User: The target is a DUF4176 domain-containing protein from Bacillus.

Target sequence: MGQNLELELLPIGSVIMFKDWEHPLMVYGRKQMDSETKRTWDYVCCYFPHGNISSEYNFFLNHEDISSVLHLGFINEAELEFQKLFKKEVEEKR

Starting minibinder: GYSVEDFPPEQVQMMYLVALNSVQRFNPDASEEDIFEFVEFLIENPDISVDSKEIRSFAKKFGLSEDQVKLVARKMLRLIDYFRNN

Predicted complex (target, then binder):
């Protein structure tokens, strides 16, 4: 489990609650540009359990918008290695 | 026409959240009440043109450009149609 501080962002497959909404979302991607606003967001999520019906219905949000984590996505060596890119990005944007 | 009551509550909830996230990504201060009113209006008017004066009037309410509101309206009308056919 990512009990160390190297998990900068939640793994894909994590199920979360957005602000005060009562329906869960699933993390589908991380650090993705929203073509509509041209902004990069911490997460793109899809509605749970429907999934990615179409990319236009997905939700862009930042980590601070997550009110709770219902399920932590799968973490293996490849995920931990990928997380290093998020740590480097955070350090460069400081 | 159609109304919110013609859809399962979980589909309406998704429609509200898609609209909320779509509008508030442009303007985080846009009112939830106005956004939900917009969803309900689109449900009741599924054949409305996104170029209509009614759609443009929501731009000022949301603090968005007319092109931004048209973009949101277009995706919402497609989502509503998707749920009607499924």
């Amino acid at each position: 489990m990512g009990q160390n501080l190297e998990l900068e962002l939640l793994p894909i497959g994590s199920v979360i609650m957005f602000k005060d909404w009562e329906h869960p979302l699933m993390v589908y991607g991380r650090k993705q540009m929203d073509s509509e606003t041209k902004r990069t967001w911490d997460y793109v999520c899809c509605y749970f359990p429907h999934g990615n019906i179409s990319s236009e219905y997905n939700f862009f949000l930042n980590h601070e918008d997550i009110s709770s984590v219902l399920h932590l996505g799968f973490i293996n060596e490849a995920e931990l290695e990928f997380q290093k890119l998020f740590k480097k990005e955070v350090e460069e944007k400081r | 026409g159609y109304s919110v009551e013609d859809f399962p509550p979980e589909q309406v909830q998704m429609m509200y959240l898609v609209a909320l996230n779509s509008v508030q990504r442009f303007n985080p201060d846009a009112s939830e009440e106005d956004i939900f009113e917009f969803v309900e209006f689109l449900i009741e008017n599924p054949d409305i043109s996104v170029d209509s004066k009614e759609i443009r009037s929501f731009a000022k309410k949301f603090g968005l450009s007319e092109d931004q509101v048209k973009l949101v309206a277009r995706k919402m009308l497609r989502l509503i149609d998707y749920f009607r056919n499924n």

Reply: Every structure and effect described here comes from computational prediction of the interface, not from measurement.

User: Tell me plainly whether L20M/R25I/K75R in the binder helps or harms binding.

Reply: It harms predicted binding badly, so the starting design stays as the reference, the best so far. There, binder R25 lies against target D34, W41 and F60 and forms salt bridges with D34 and E36, while binder K75 also pairs with target E36. The mutant cannot be placed reliably. Removing a positive charge from this acidic patch is a plausible cause, though the substitutions are not separated.

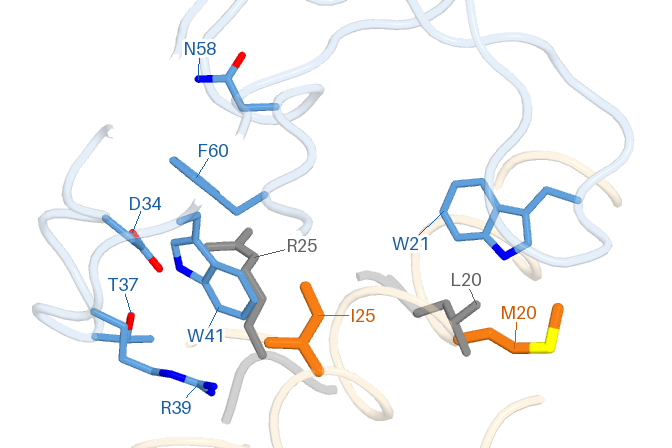
R25I and L20M near target W21, D34, W41 and F60, with old side chains gray, new ones orange and target residues blue. These views use one predicted model apiece and draw its polar contacts as dashes; some don't hold up in repeat predictions, and the text doesn't count them.

User: Is L17A/L71K/R78K a stronger or weaker binder than the reference?

Reply: Much weaker, by prediction. Binder L17 nestles among target F18, W21, L25, Y47 and F59, whereas alanine reaches only W21 and F59. Binder K71 loses leucine's contact with target E36, while binder K78 keeps the salt bridge to target E56. An underfilled hydrophobic patch may account for part of the loss.

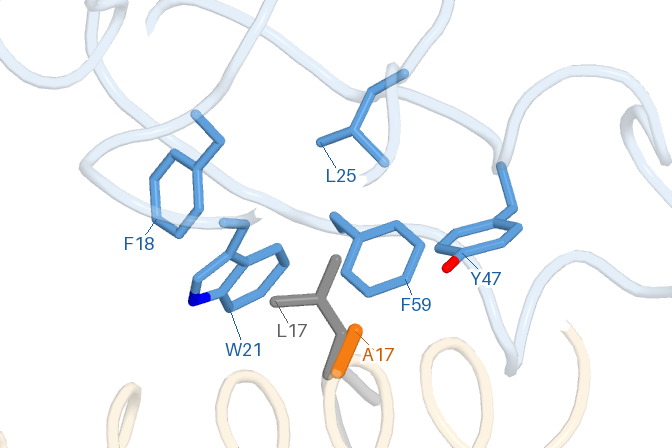
L17A among target F18, W21, L25, Y47 and F59.

User: I'm worried M14I/L17F/N21L might wreck binding. Should I be?

Reply: Yes, binding is predicted to worsen sharply. All three sit on binder helix 1, where M14 touches target Y47, L17 fills the hydrophobic patch, and N21 hydrogen-bonds to the backbone of target F60. Leucine's side chain cannot make that bond, but without a dependable model of the complex, the blame is unassigned.

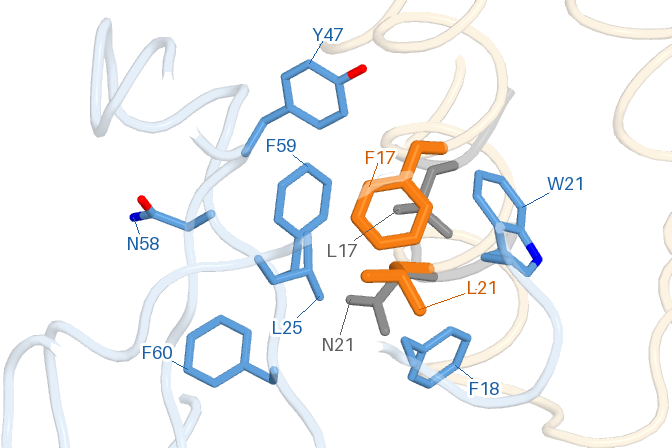
L17F and N21L beside target F18, W21, Y47, F59 and F60.

User: I need a binder at least as good as the reference. Does L20F clear that bar?

Reply: Yes, it roughly matches it in predicted binding, and the reference stays. On helix 1, binder L20 only grazes target W21, while phenylalanine rests against target F18 and W21. The added contact brings no clear benefit here.

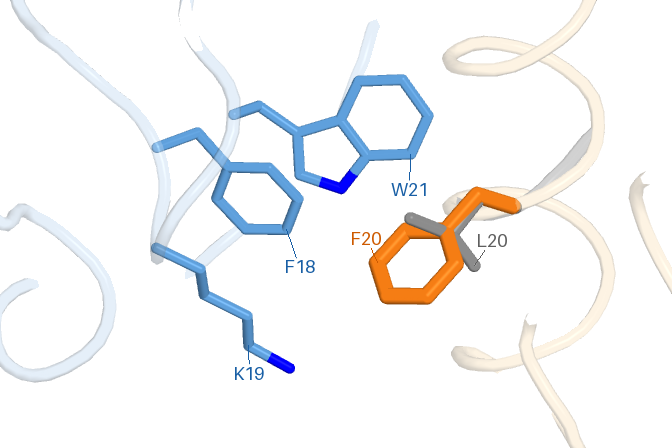
L20F next to target F18, K19 and W21.

User: Does Q13I/Q24W/S49D help or harm?

Reply: It helps predicted binding and becomes the reference. On helix 1, binder Q24 hardly reaches target K19, but tryptophan spreads across target F18, W41, L61 and D65. Binder I13 gives up glutamine's close packing against target W21 and H23, and binder loop position 49 makes no lasting contact either way. Covering a largely hydrophobic surface with a broad ring probably drives the gain, although Q24W is not isolated.

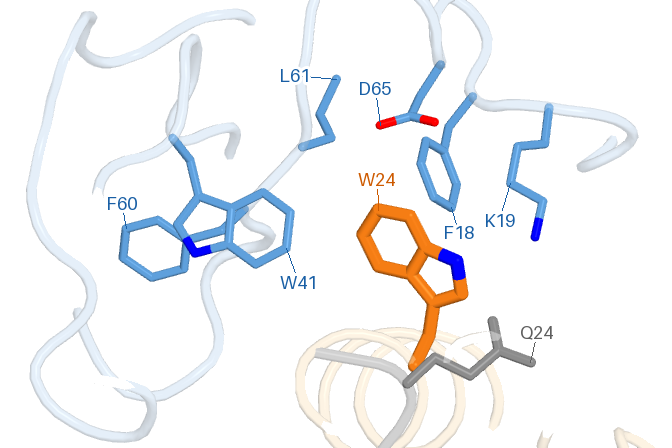
Q24W with target F18, K19, W41, L61 and D65.

User: Is E10D/L20I/W24E stronger or weaker than this new reference?

Reply: Far weaker in the predictions. Binder E24 forms a salt bridge with target K19 but loses the tryptophan's packing. Binder D10 drops the backbone hydrogen bond that E10 makes with target Y47, while binder I20 still meets target W21. This suggests that a charge pair is poor compensation for those losses.

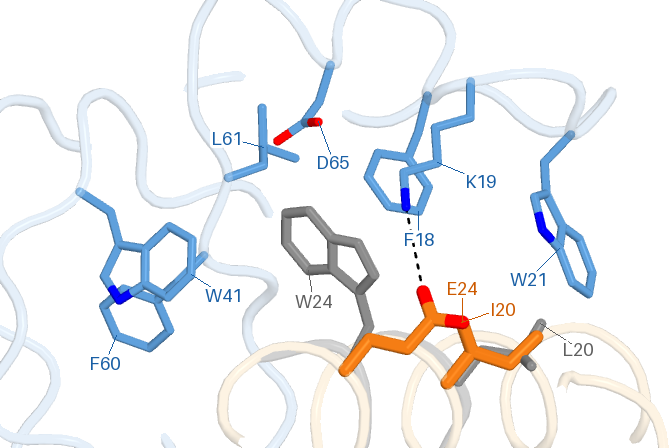
W24E and L20I near target F18, K19, W21 and W41.

User: Should I worry that E10L/W24L/F26L spoils binding?

Reply: Yes, a large drop is predicted. Binder L24 has no stable hold on the target, binder L10 shifts its backbone hydrogen bond from target Y47 to H50, and binder L26 keeps target T37 but loses E36. Hydrophobicity without tryptophan's reach may be insufficient at position 24, though the other substitutions could contribute.

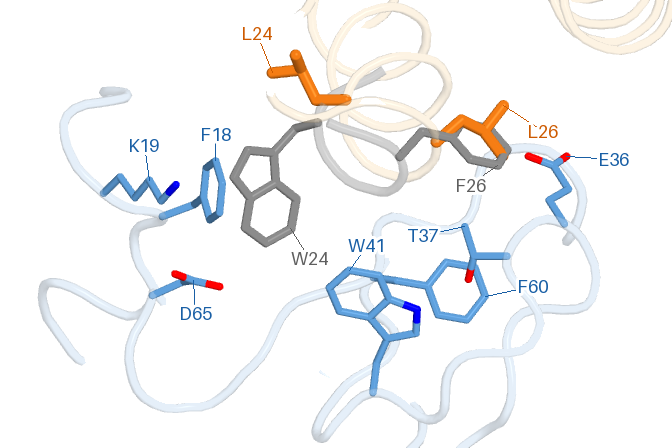
W24L and F26L with target F18, E36, T37 and W41.

User: Does L17S at least match the reference?

Reply: No, its predicted binding falls short. Here binder L17 contacts target W21, H23 and F59, and serine retains only F59. The bond between binder E10 and target Y47 also disappears. A small polar side chain seems unable to fill this aromatic patch.

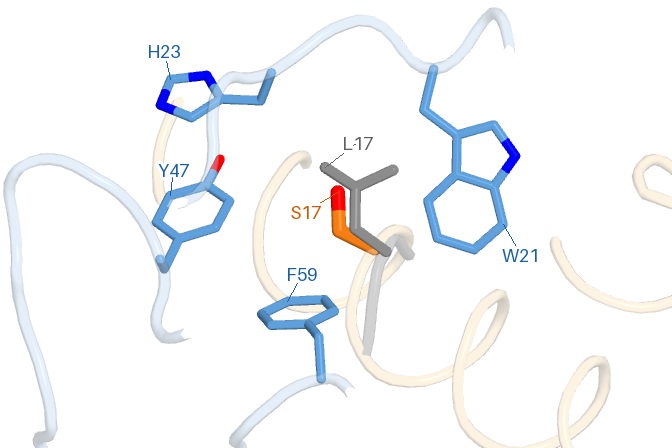
L17S beside target W21, H23, Y47 and F59.

User: Plainly, does L17D/N21Y/L71K help or harm?

Reply: It does severe harm to predicted binding, and no trustworthy bound arrangement emerges. The mutant puts a charge at the binder's hydrophobic position 17, replaces the asparagine that bonds to target F60, and changes the leucine lying against target E36. Any of these could matter.

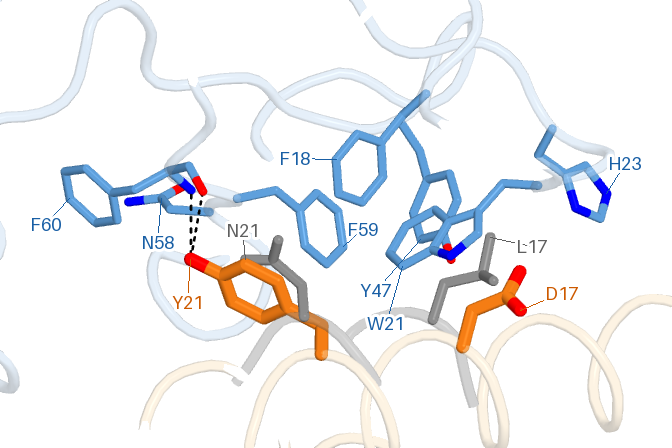
N21Y and L17D near target W21, H23, F59 and F60.

User: Is M14Y stronger or weaker than the reference?

Reply: Neither, it is predicted to be about on par and is not carried forward. Binder M14 touches target Y47 and I53, and tyrosine adds H50 and F59. The site appears to have room for a ring without rewarding it.

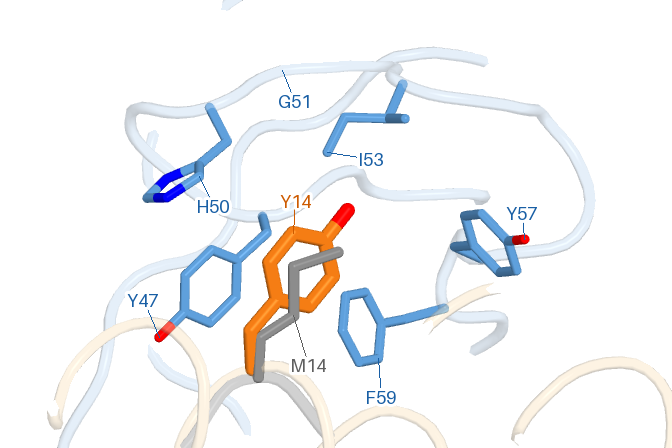
M14Y among target Y47, H50, I53 and F59.

User: I'm uneasy about E10L/E32Y/R78M. Could it damage binding?

Reply: Yes, binding is expected to suffer greatly. On helix 4, binder M78 loses arginine's salt bridge with target E56. Binder L10 trades the backbone bond to target Y47 for packing against H50. On helix 2, binder Y32 removes a like-charge pairing with target D20 and hydrogen-bonds to target W21. The lost polar links may outweigh that apparent gain.

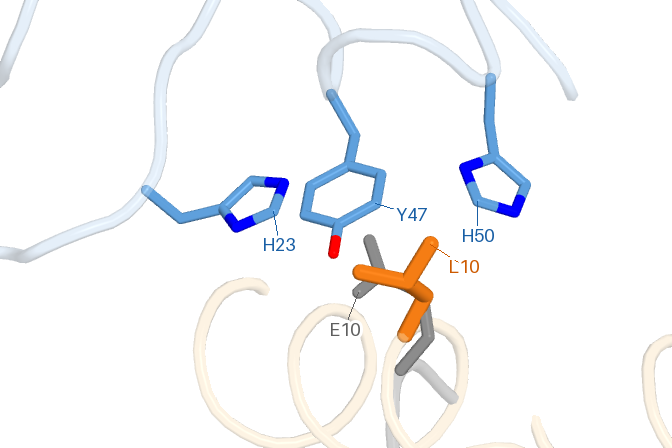
E10L with target H23, Y47 and H50.

User: I need to keep at least the reference's binding. Does N21L alone manage that?

Reply: No, it is predicted to fall far short. Binder N21 sits against target W21 and F59 while hydrogen-bonding to the F60 backbone. With leucine, the binder finds no convincing placement. The two side chains are similar in size, which points to the polar amide as the important feature.

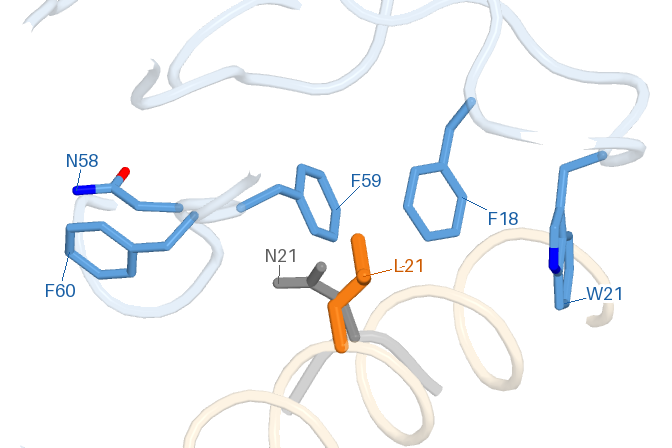
N21L beside target W21, F59 and F60.

User: Tell me whether N21I helps or harms.

Reply: It harms modelled binding heavily, leaving the binder's position uncertain. Isoleucine's side chain also cannot bond to the backbone of target F60, and may cover that polar group without giving it a partner.

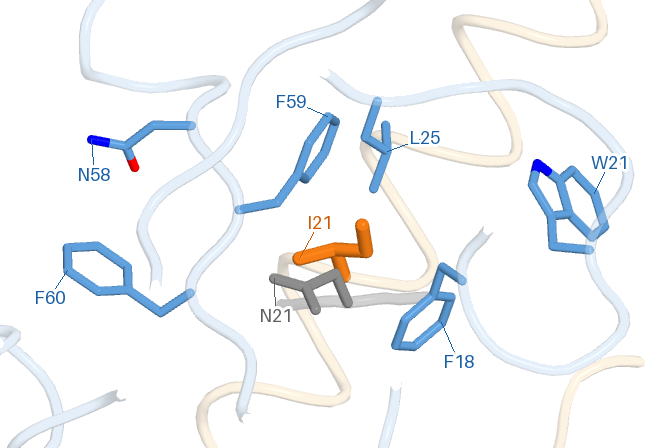
N21I near target F18, W21, F59 and F60.

User: Is L20F, made on the current reference, stronger or weaker?

Reply: Stronger by prediction, and it becomes the reference. Binder L20 contacts target W21, whereas phenylalanine covers F18, K19 and W21. Binder Y16 regains target W21, and binder L17 regains target F18 and Y47 while leaving H23. Since L20F is neutral in the starting design, its value appears to depend on Q13I/Q24W/S49D. Perhaps binder F20 and W24, a helical turn apart, support each other around target F18.

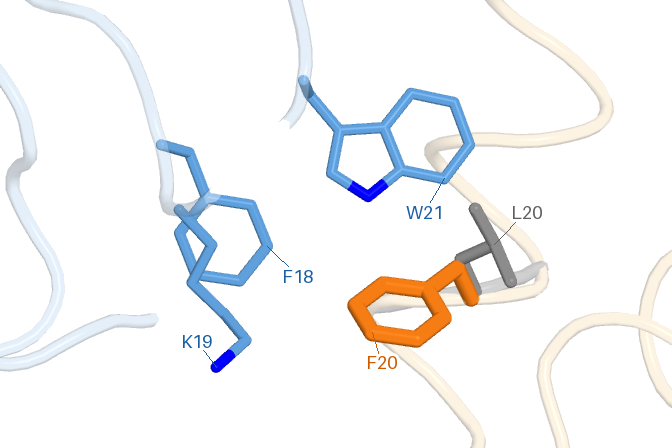
L20F with target F18, K19 and W21.

User: Should I fear that N21Y wrecks binding?

Reply: Yes, computed binding deteriorates steeply, with no reliable complex to inspect. Tyrosine is probably too long to fit against target F59 and reproduce asparagine's bond to the F60 backbone, despite having a hydroxyl.

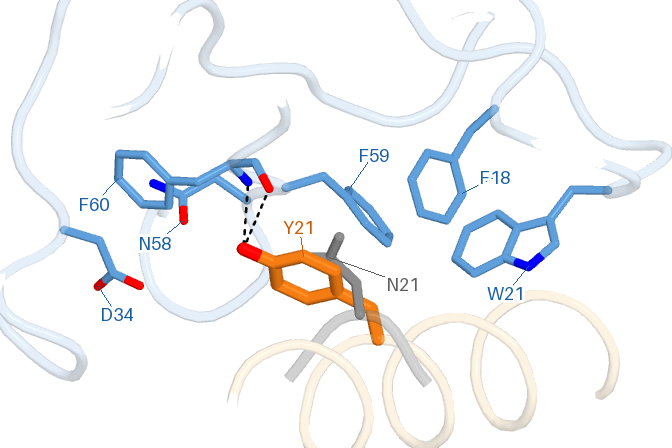
N21Y beside target F18, N58, F59 and F60.

User: Does L17I/V18G/F26L clear the bar the reference sets?

Reply: No, it is predicted to bind less well. Binder I17 loses target F18 and Y47 while gaining H23. Binder G18 gives up valine's packing against target Y57 and F59, and binder L26 loses target E36. Thinner packing is a likely cause, and glycine may also loosen helix 1.

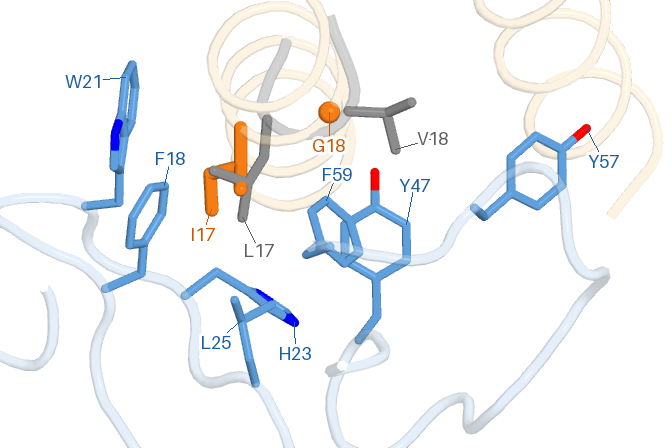
L17I and V18G among target F18, Y47, Y57 and F59.

User: Does N21V help or harm?

Reply: It harms predicted binding greatly. Binder V21 fits against target F18 and F59, but the hydrogen bond to F60 is gone. Binder F20 also loses target K19, and binder R25 loses target F60. Nonpolar contact again seems unable to replace the amide.

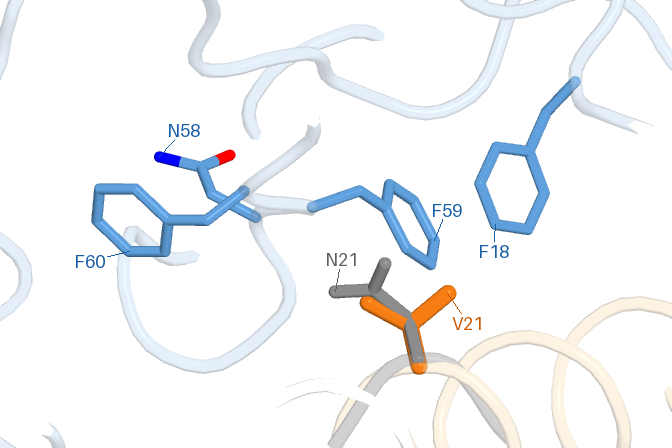
N21V with target F18, N58, F59 and F60.

User: Which design is best overall?

Reply: The one carrying Q13I/L20F/Q24W/S49D. It is predicted to bind far better than the start, with a confidently modelled interface.

Final sequence: GYSVEDFPPEQVIMMYLVAFNSVWRFNPDASEEDIFEFVEFLIENPDIDVDSKEIRSFAKKFGLSEDQVKLVARKMLRLIDYFRNN

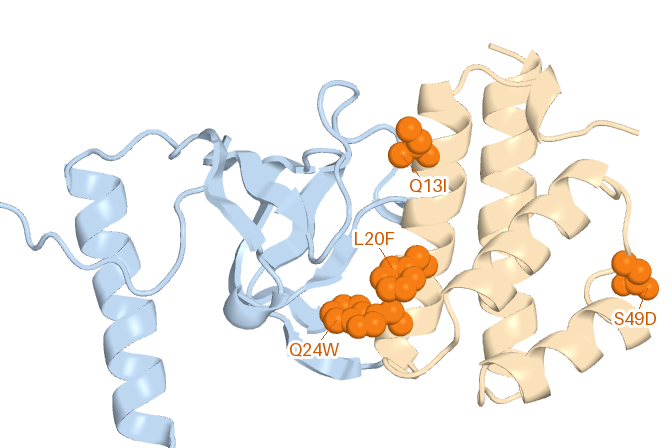
The whole final complex, with the target pale blue, the binder pale orange and side chains that differ from the start as orange spheres.

User: What does this target want from a binder?

Reply: The predictions favor a largely hydrophobic face on helix 1 with a precisely placed polar residue. The clearest evidence is for binder N21, which bonds to the backbone of target F60, and binder L17, which fills the space among target F18, W21, Y47 and F59. Large aromatics at binder positions 20 and 24 are favored around target F18, though F20 helps only in the background containing W24, and W24 is never tested alone. Binder M14, V18 and F26 extend the packing, with tyrosine tolerated at 14.

Around that face, the favored designs keep binder R25, K75 and R78 opposite target D34, E36 and E56, and binder E10 bonded to target Y47. Support for these comes only from combined substitutions.

The predictions argue against leucine, isoleucine, valine or tyrosine at binder position 21 and against small or polar residues at 17. More tentatively, they disfavor shrinking binder W24 or removing the positive charges that face the target's acidic residues.